The target is a DUF3126 family protein from Alphaproteobacteria: MQPDEIKKLTRFLKAKFQLANIEVRKRPQKSDSAEVYIGDEFIGVIFRDDEDGELSYNFSMAILDFDLE

The starting binder is a nanobody (VHH): DVQLVESGGGLVQAGGSLRLSCAASGFTFSTHRMYWGRQAPGKGREWVSGITANGLTTYYASSVKGRFTISRDNAKNTLYLQMNNLKPEDTALYYCATDYIYDSAGYTVGVYWGQGTQVTVSS

Folding the sequences together gives this model.
Amino acid sequence: MQPDEIKKLTRFLKAKFQLANIEVRKRPQKSDSAEVYIGDEFIGVIFRDDEDGELSYNFSMAILDFDLE
Amino acid sequence: DVQLVESGGGLVQAGGSLRLSCAASGFTFSTHRMYWGRQAPGKGREWVSGITANGLTTYYASSVKGRFTISRDNAKNTLYLQMNNLKPEDTALYYCATDYIYDSAGYTVGVYWGQGTQVTVSS
């Protein structure tokens, strides 16, 4: 993912979730995904979906059943 | 590659203590939540304890709360479980685990479990 995509996604997530300390970080050696953090804690991944001329981004966060207890 | 290597298990009398360690590599340990789980013979795996990336928030199953303490040393990439006042019911294979690890394409690899260390509590 390009640096300007990272910045735009971070800005969007900060506004959407109203969280100043959420951010998107580049994954080394990956062009189509990036990591999402709250503070210094990894929470999930955004991957770029450019299939068939429609650019979108998917945020995925895995939740363990133990986390719900 | 992600590796989680548990150690510190053994045979201990009821009421005794053990300290488990989990050496982690192949991912950025300091940014991931970490967990302990266990599996008693003939039973399914159960969660025991969890800890946030910065170590400030901890979680415990009701069966171990007050007796077990999870901790981490992010400088050494090591997760710990201090087990006090051990009971025969605590006999199990103990595993450390990461939260979900994602591959380079962003697909979920899943929760990664270590190979485990055996804890046996005799009466």

The site spans target strands carrying Tyr37, Glu41, Phe42, Gly44 and Val45, a loop with Arg27 and Lys30, and a stretch running from Ala62 and Leu64 into a helix at Phe66 and Asp67. The nanobody meets it with all three CDR loops and framework residue Trp47. Numbering is sequential along each chain and follows no antibody scheme. Every structure and binding outcome here is computed, and none comes from an experiment.

What happens with Ala105Ser in CDR3, where the alanine only grazes target Arg27, Asp32, Ser33 and Phe47? The variant is predicted to bind about as well as the start, which remains the incumbent, the best design so far. The serine just brushes target Lys30, while binder Ser104 loses its contact with that lysine and Tyr102 its hydrogen bond to the target's Ala62 backbone. Position 105 seems peripheral.

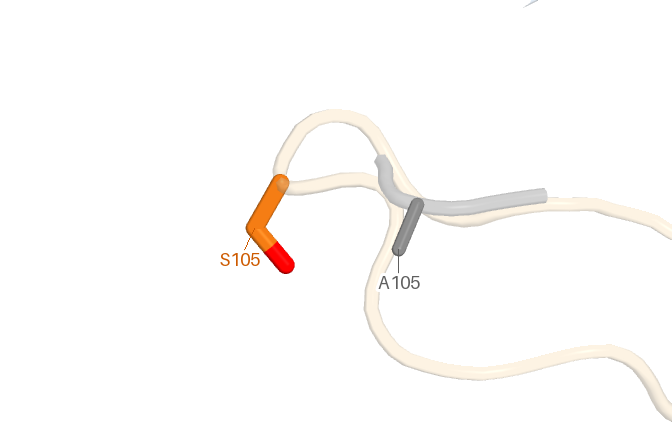
Ala105Ser, with the old binder laid onto the new pose, the old side chain gray and the new orange; target residues, otherwise blue, are too distant to draw. Only one of the repeated predictions is pictured each time, with dashes for its possible hydrogen bonds; the discussion ignores those that don't recur across predictions.

How does Ala53Ser fare in CDR2, where the alanine rests against target Glu41 and hydrogen bonds to it through the backbone? This replacement is predicted to diminish binding and is dropped. No reliable pose emerges, so we can only suspect that the spot is too snug for an added hydroxyl.

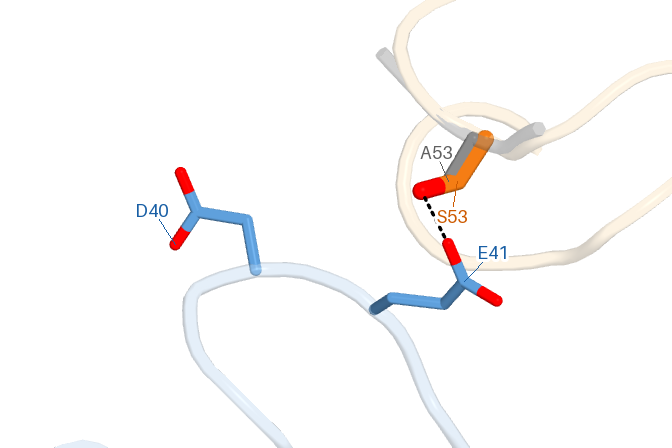
Ala53Ser beside target Asp40 and Glu41.

What about Arg33Tyr together with Ser104Ala? Arg33, in CDR1, lies against target Glu41 and forms a salt bridge with Asp67, while Ser104, in CDR3, touches target Lys30. The pair is expected to reduce affinity, and the incumbent stays. The variant cannot be placed with confidence. Removing a positive charge near acidic residues is a plausible cause, though the replacements are not tested separately.

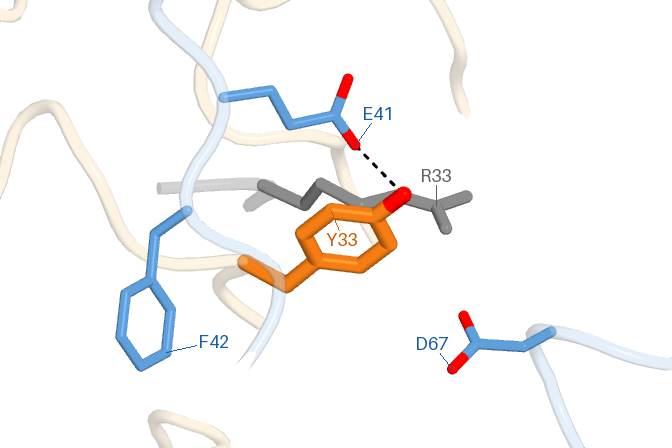
Arg33Tyr with target Glu41, Phe42 and Asp67.

What does a negative charge do in Ala105Asp, given that the alanine skims both basic Arg27 and acidic Asp32 on the target? Predicted binding is essentially unchanged, and alanine is kept. Like serine, the aspartate makes only glancing contact with target Lys30, apparently too little for its charge to count.

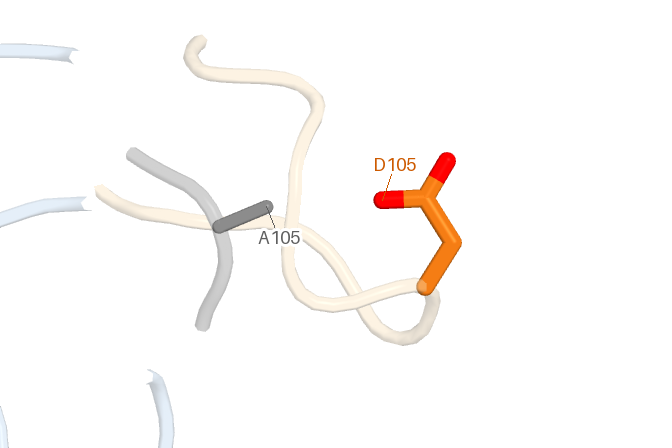
Ala105Asp, with the old binder laid onto the new pose and no target residue near enough to draw.

What if Arg33Asn is paired with Ser104Asp, changing the arginine beside target Glu41 and Asp67 and the serine beside target Lys30? This variant is predicted to bind worse and is set aside, with no trustworthy pose. An aspartate near a lysine looks attractive, but any benefit may be outweighed by trading a long, charged arginine for a short, neutral amide.

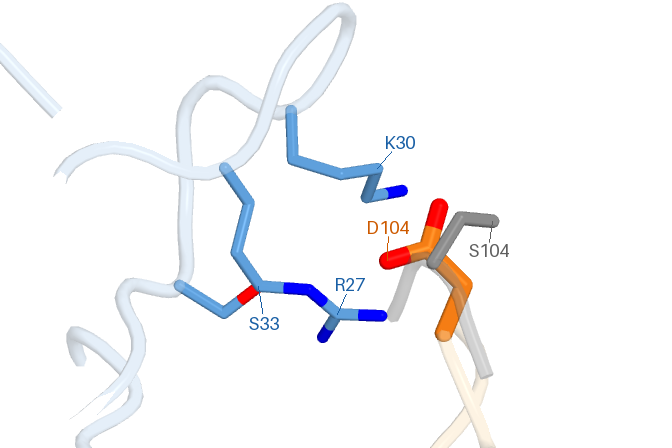
Ser104Asp, laid onto the earlier design's pose, with target Arg27, Lys30 and Ser33.

What would you expect from Tyr102Glu? This CDR3 tyrosine covers target Phe42, Gly44 and Val45 and hydrogen bonds to the Ala62 backbone. Computed binding stays about level, so the incumbent holds. The glutamate hardly reaches target Arg27 and Lys30, and the pose shifts. Binder Arg33 now bonds to the Ala62 backbone, Asp99 meets Phe42, and the Ile101 backbone bonds to Arg27, while some contacts with target Glu41 and Ala62 disappear. The gains seem to offset the losses.

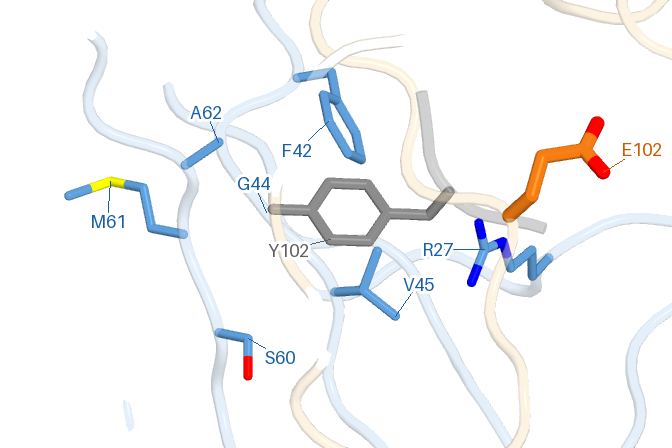
Tyr102Glu with target Arg27, Phe42, Gly44, Val45 and Ala62.

How does CDR1 respond to Thr31Trp, where the threonine leans on target Tyr37 and shares a backbone hydrogen bond with Phe42? The replacement is expected to reduce affinity and is not kept. There is no dependable pose to inspect, but a bulky indole may be hard to fit where the backbones come so close.

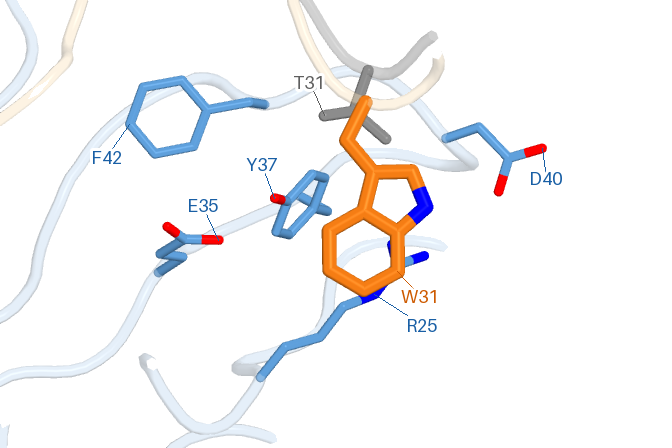
Thr31Trp with target Tyr37, Asp40 and Phe42.

What follows from Tyr100Phe, which takes the hydroxyl off a CDR3 ring lying against target Ala62 and Leu64? The variant is predicted to bind better and becomes the incumbent. Phenylalanine keeps those contacts and adds target Ile63, while binder Tyr35 settles against target Asp67. In this pose, a wholly nonpolar ring probably suits the hydrophobic stretch better.

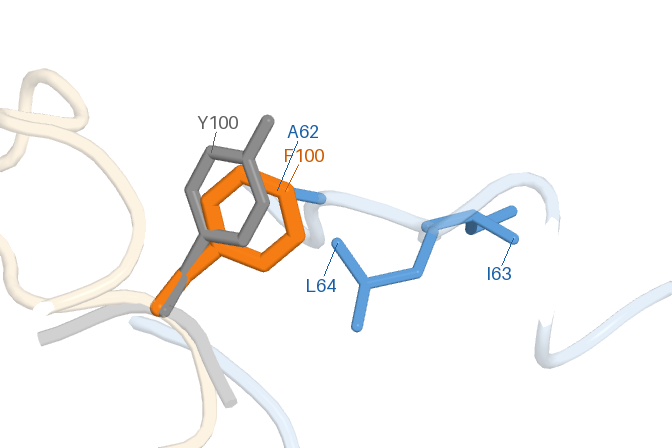
Tyr100Phe with target Ala62, Ile63 and Leu64.

With Phe100 in place, what does Tyr102Asp do? The tyrosine still covers target Phe42, Gly44 and Val45 and bonds to the Ala62 backbone, and its own backbone bonds to target Arg27. The replacement is predicted to boost binding and is carried forward. Asp102 has no lasting contact with the target, but the pose shifts. Binder Arg33 bonds to the Ala62 backbone and stops resting on Glu41, Asp99 meets Phe42, Ile101 meets Arg27, and Phe100 leaves Ala62 and Ile63. The gain presumably comes from this rearrangement. Glutamate produces a similar shift without a gain, but alongside Tyr100, so either side-chain length or background could explain the difference.

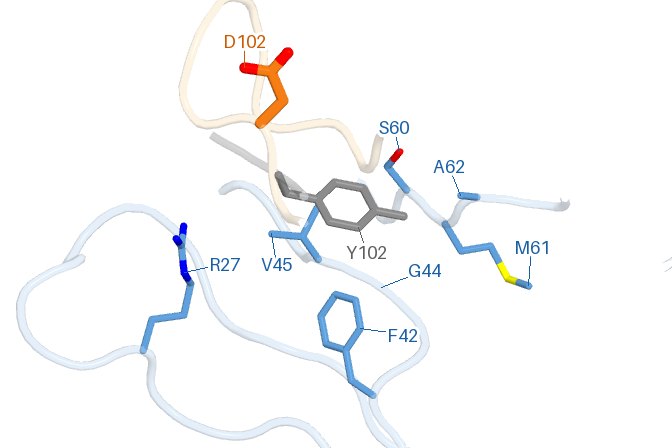
Tyr102Asp with target Arg27, Phe42, Gly44, Val45 and Ala62.

How do Thr31Asn and Asp99Leu fare together? Thr31 touches target Tyr37 and Asp40 and pairs with the Phe42 backbone, while Asp99, in CDR3, sits against Phe42. The pair is expected to enhance affinity, making this variant the incumbent. Asn31 keeps the Tyr37 contact and the backbone pairing and adds a hydrogen bond to the Asp40 backbone. Leu99 lies against target Leu64. Binder Arg33 gains a salt bridge with target Glu41 and gives up its bond to Ala62, while Ile101 leaves target Glu35 and Val111 leaves Leu64. A compact hydrogen bonding group at 31 and the removal of a charge from hydrophobic surroundings at 99 could each help, but neither can be credited alone.

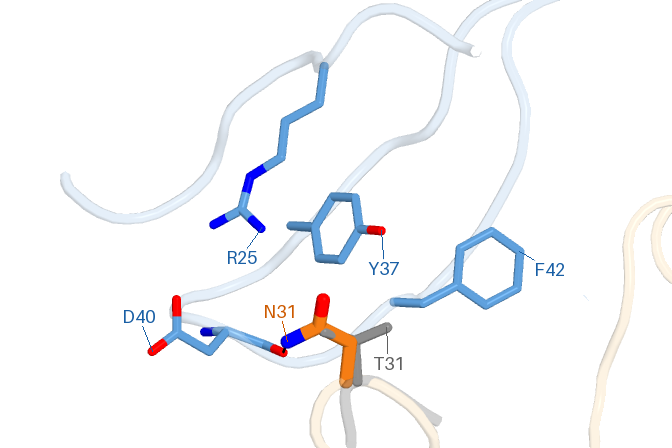
Thr31Asn with target Arg25, Tyr37, Asp40 and Phe42.

What if Phe100Tyr puts the hydroxyl back, now that the ring has no persistent target contact? Predicted affinity scarcely moves, and Phe100 stays. The tyrosine is equally disengaged, though binder Ile101 regains target Glu35. The earlier advantage of phenylalanine seems to belong to the earlier pose.

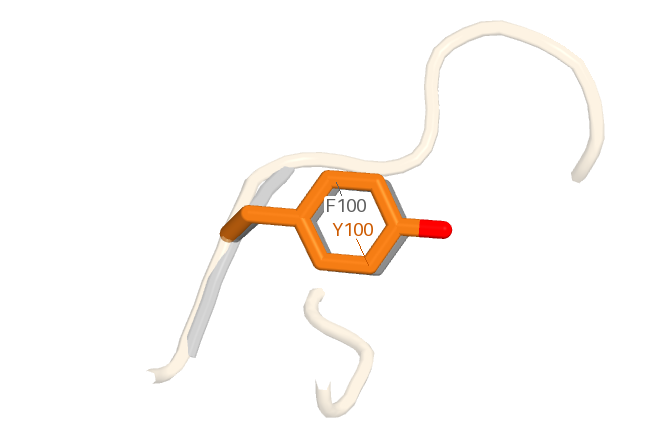
Phe100Tyr, with no target residue close enough to draw.

What comes of lengthening a CDR3 acid with Asp103Glu, when the aspartate forms salt bridges with target Arg27 and Lys30? The variant is predicted to bind much like the incumbent, which is retained. Glutamate makes the same bridges. Elsewhere, binder Leu99 gains target Ala62 and Ile101 gains Glu35, while Val109 loses Val45. The flexible basic side chains can probably accommodate an acid of either length.

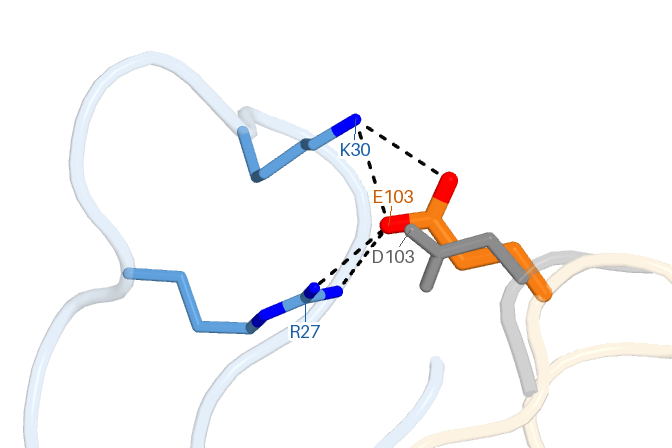
Asp103Glu with target Arg27 and Lys30.

Further along CDR3, what of Thr108Pro with Val109Leu? Thr108 only brushes target Val45 and Ser60, whereas Val109 nestles among target Phe42, Gly44, Val45, Met61 and Ala62. This variant is predicted to bind far worse and is discarded. Pro108 makes no stable contact, and Leu109 loses Gly44 and Val45. Binder Tyr107 lets go of target Asp32 and Arg33 loses its bridge to Glu41, although Leu99 gains Ala62. Proline may distort the loop, leucine may fit poorly where the shorter valine sits, or both.

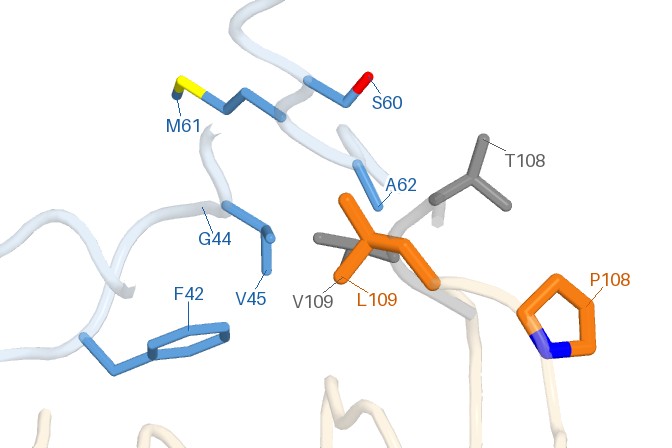
Val109Leu and Thr108Pro with target Phe42, Gly44, Val45, Ser60, Met61 and Ala62.

Where does Leu99Phe with Thr108Ser lead, given that the leucine touches target Leu64 and the threonine grazes Val45 and Ser60? No appreciable change in affinity is expected, and neither replacement is kept. Phe99 reaches target Phe42 and Ala62 as well as Leu64, and Ser108 remains marginal. Binder Ile101 gains target Glu35, while Val109 loses Met61. The larger ring may simply redistribute packing across a patch that is already covered.

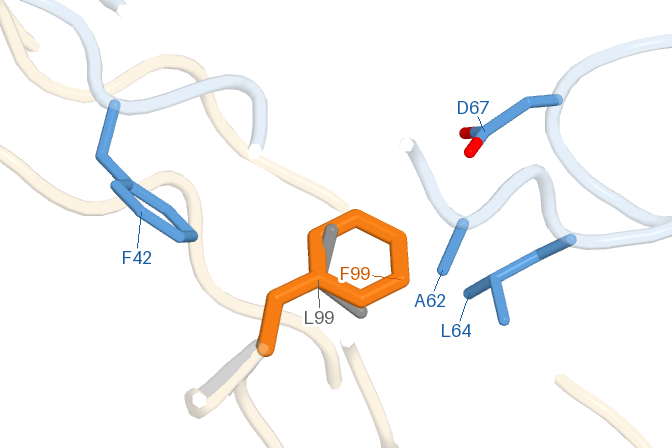
Leu99Phe with target Phe42, Ala62, Leu64 and Asp67.

What happens when Ile101Val trims a CDR3 side chain resting on target Arg27, Phe42 and Val45? Modelled binding is about the same, so isoleucine stays. Valine reaches the same partners, although binder Val109 slips off target Met61. The extra carbon of isoleucine appears dispensable.

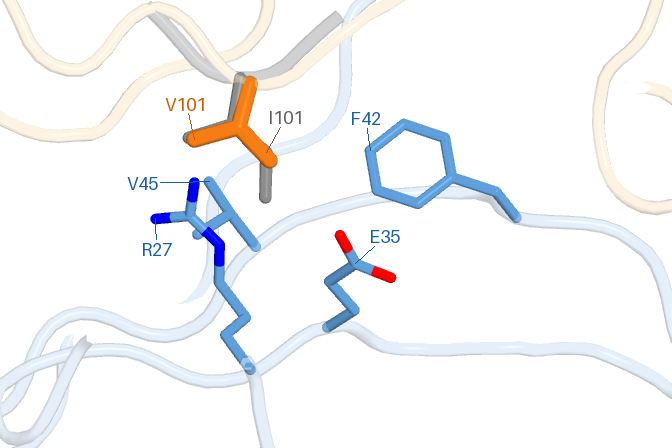
Ile101Val with target Arg27, Glu35, Phe42 and Val45.

How about Arg33Asn combined with Tyr107Gln? Arg33 now bridges to target Glu41 and Asp67, and Tyr107, in CDR3, hydrogen bonds to target Asp32 while lying against it, Ser33 and Phe47. The combination is predicted to diminish binding, leaving the incumbent in place. Asn33 offers only a hydrogen bond to Glu41, and binder Ala53 loses its hold on that glutamate. Gln107 bonds to Asp32 and Ser33 and still touches Phe47, and Leu99 gains target Ala62. Since the glutamine stays engaged, the lost salt bridges are the likelier cause, though this variant cannot establish it.

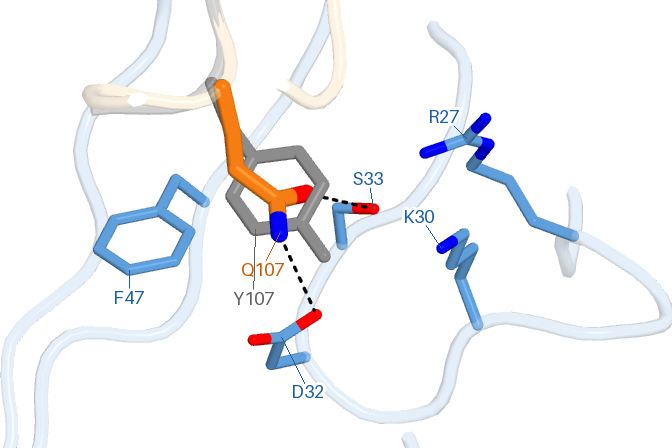
Tyr107Gln with target Asp32, Ser33 and Phe47.

What does Arg33His do on its own, at the position that pairs with target Glu41 and Asp67? It is expected to reduce affinity, and arginine is retained. Histidine, shorter and mostly neutral, scarcely reaches either acid. This variant isolates position 33 and suggests that reach and positive charge matter there, in keeping with the tyrosine and asparagine variants.

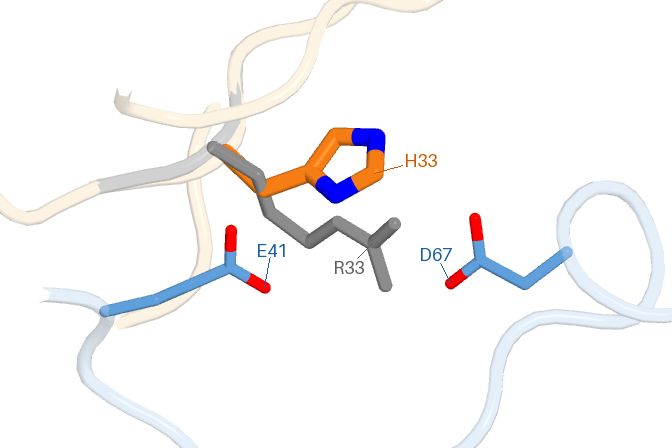
Arg33His with target Glu41 and Asp67.

What would you predict for Thr52Asn with Asp103Gly? Thr52, in CDR2, lightly touches target Glu41, and Asp103 pairs with target Arg27 and Lys30. These replacements are predicted to diminish binding sharply and are rejected. Asn52 remains marginal, while Gly103 loses the salt bridges and merely skims target Phe47. Binder Arg33 also loses its bridge to Glu41, and Tyr107 its packing against target Asp32 and Ser33. The missing charge and a more flexible loop are probable causes, but a contribution from Asn52 cannot be excluded.

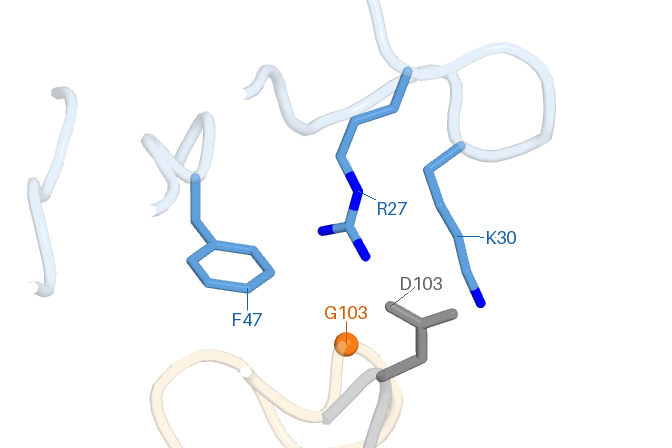
Asp103Gly with target Arg27, Lys30 and Phe47.

The best design overall carries Thr31Asn, Asp99Leu, Tyr100Phe and Tyr102Asp: DVQLVESGGGLVQAGGSLRLSCAASGFTFSNHRMYWGRQAPGKGREWVSGITANGLTTYYASSVKGRFTISRDNAKNTLYLQMNNLKPEDTALYYCATLFIDDSAGYTVGVYWGQGTQVTVSS

It is predicted to bind far better than the start, with moderate confidence in the modelled interface.

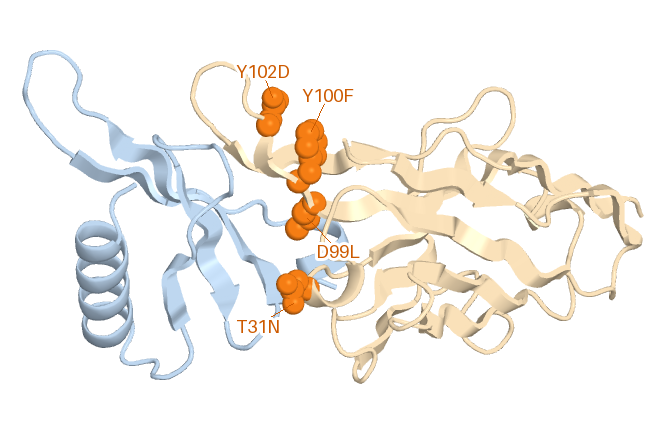
The final complex, with the target pale blue, the binder pale orange and the side chains that differ from the start as orange spheres.

So what does this target want from a binder? The predictions favor a hydrophobic center flanked by complementary charges. Binder Leu99, Ile101 and Val109 cover the target surface around Phe42, Val45, Ala62 and Leu64, with phenylalanine tolerated at 99 and valine at 101. The aromatic binder residues Tyr35, Trp47 and Tyr59 gather around target Phe66, and Tyr107 meets target Asp32 and Phe47. For the charges, the predictions favor arginine at 33, facing target Glu41 and Asp67, and either acid at 103, facing target Arg27 and Lys30.

Where backbone hydrogen bonds hold the chains close, they favor compact residues: alanine at 53, and asparagine at 31 as tested with Leu99. Aspartate at 102 seems to help through the pose, while the replacements tried at 105, and at 100 after the pose shifts, make little difference. The predictions argue against replacing Arg33, against tryptophan at 31 or serine at 53, and most strongly against pairing Pro108 with Leu109 or Asn52 with Gly103.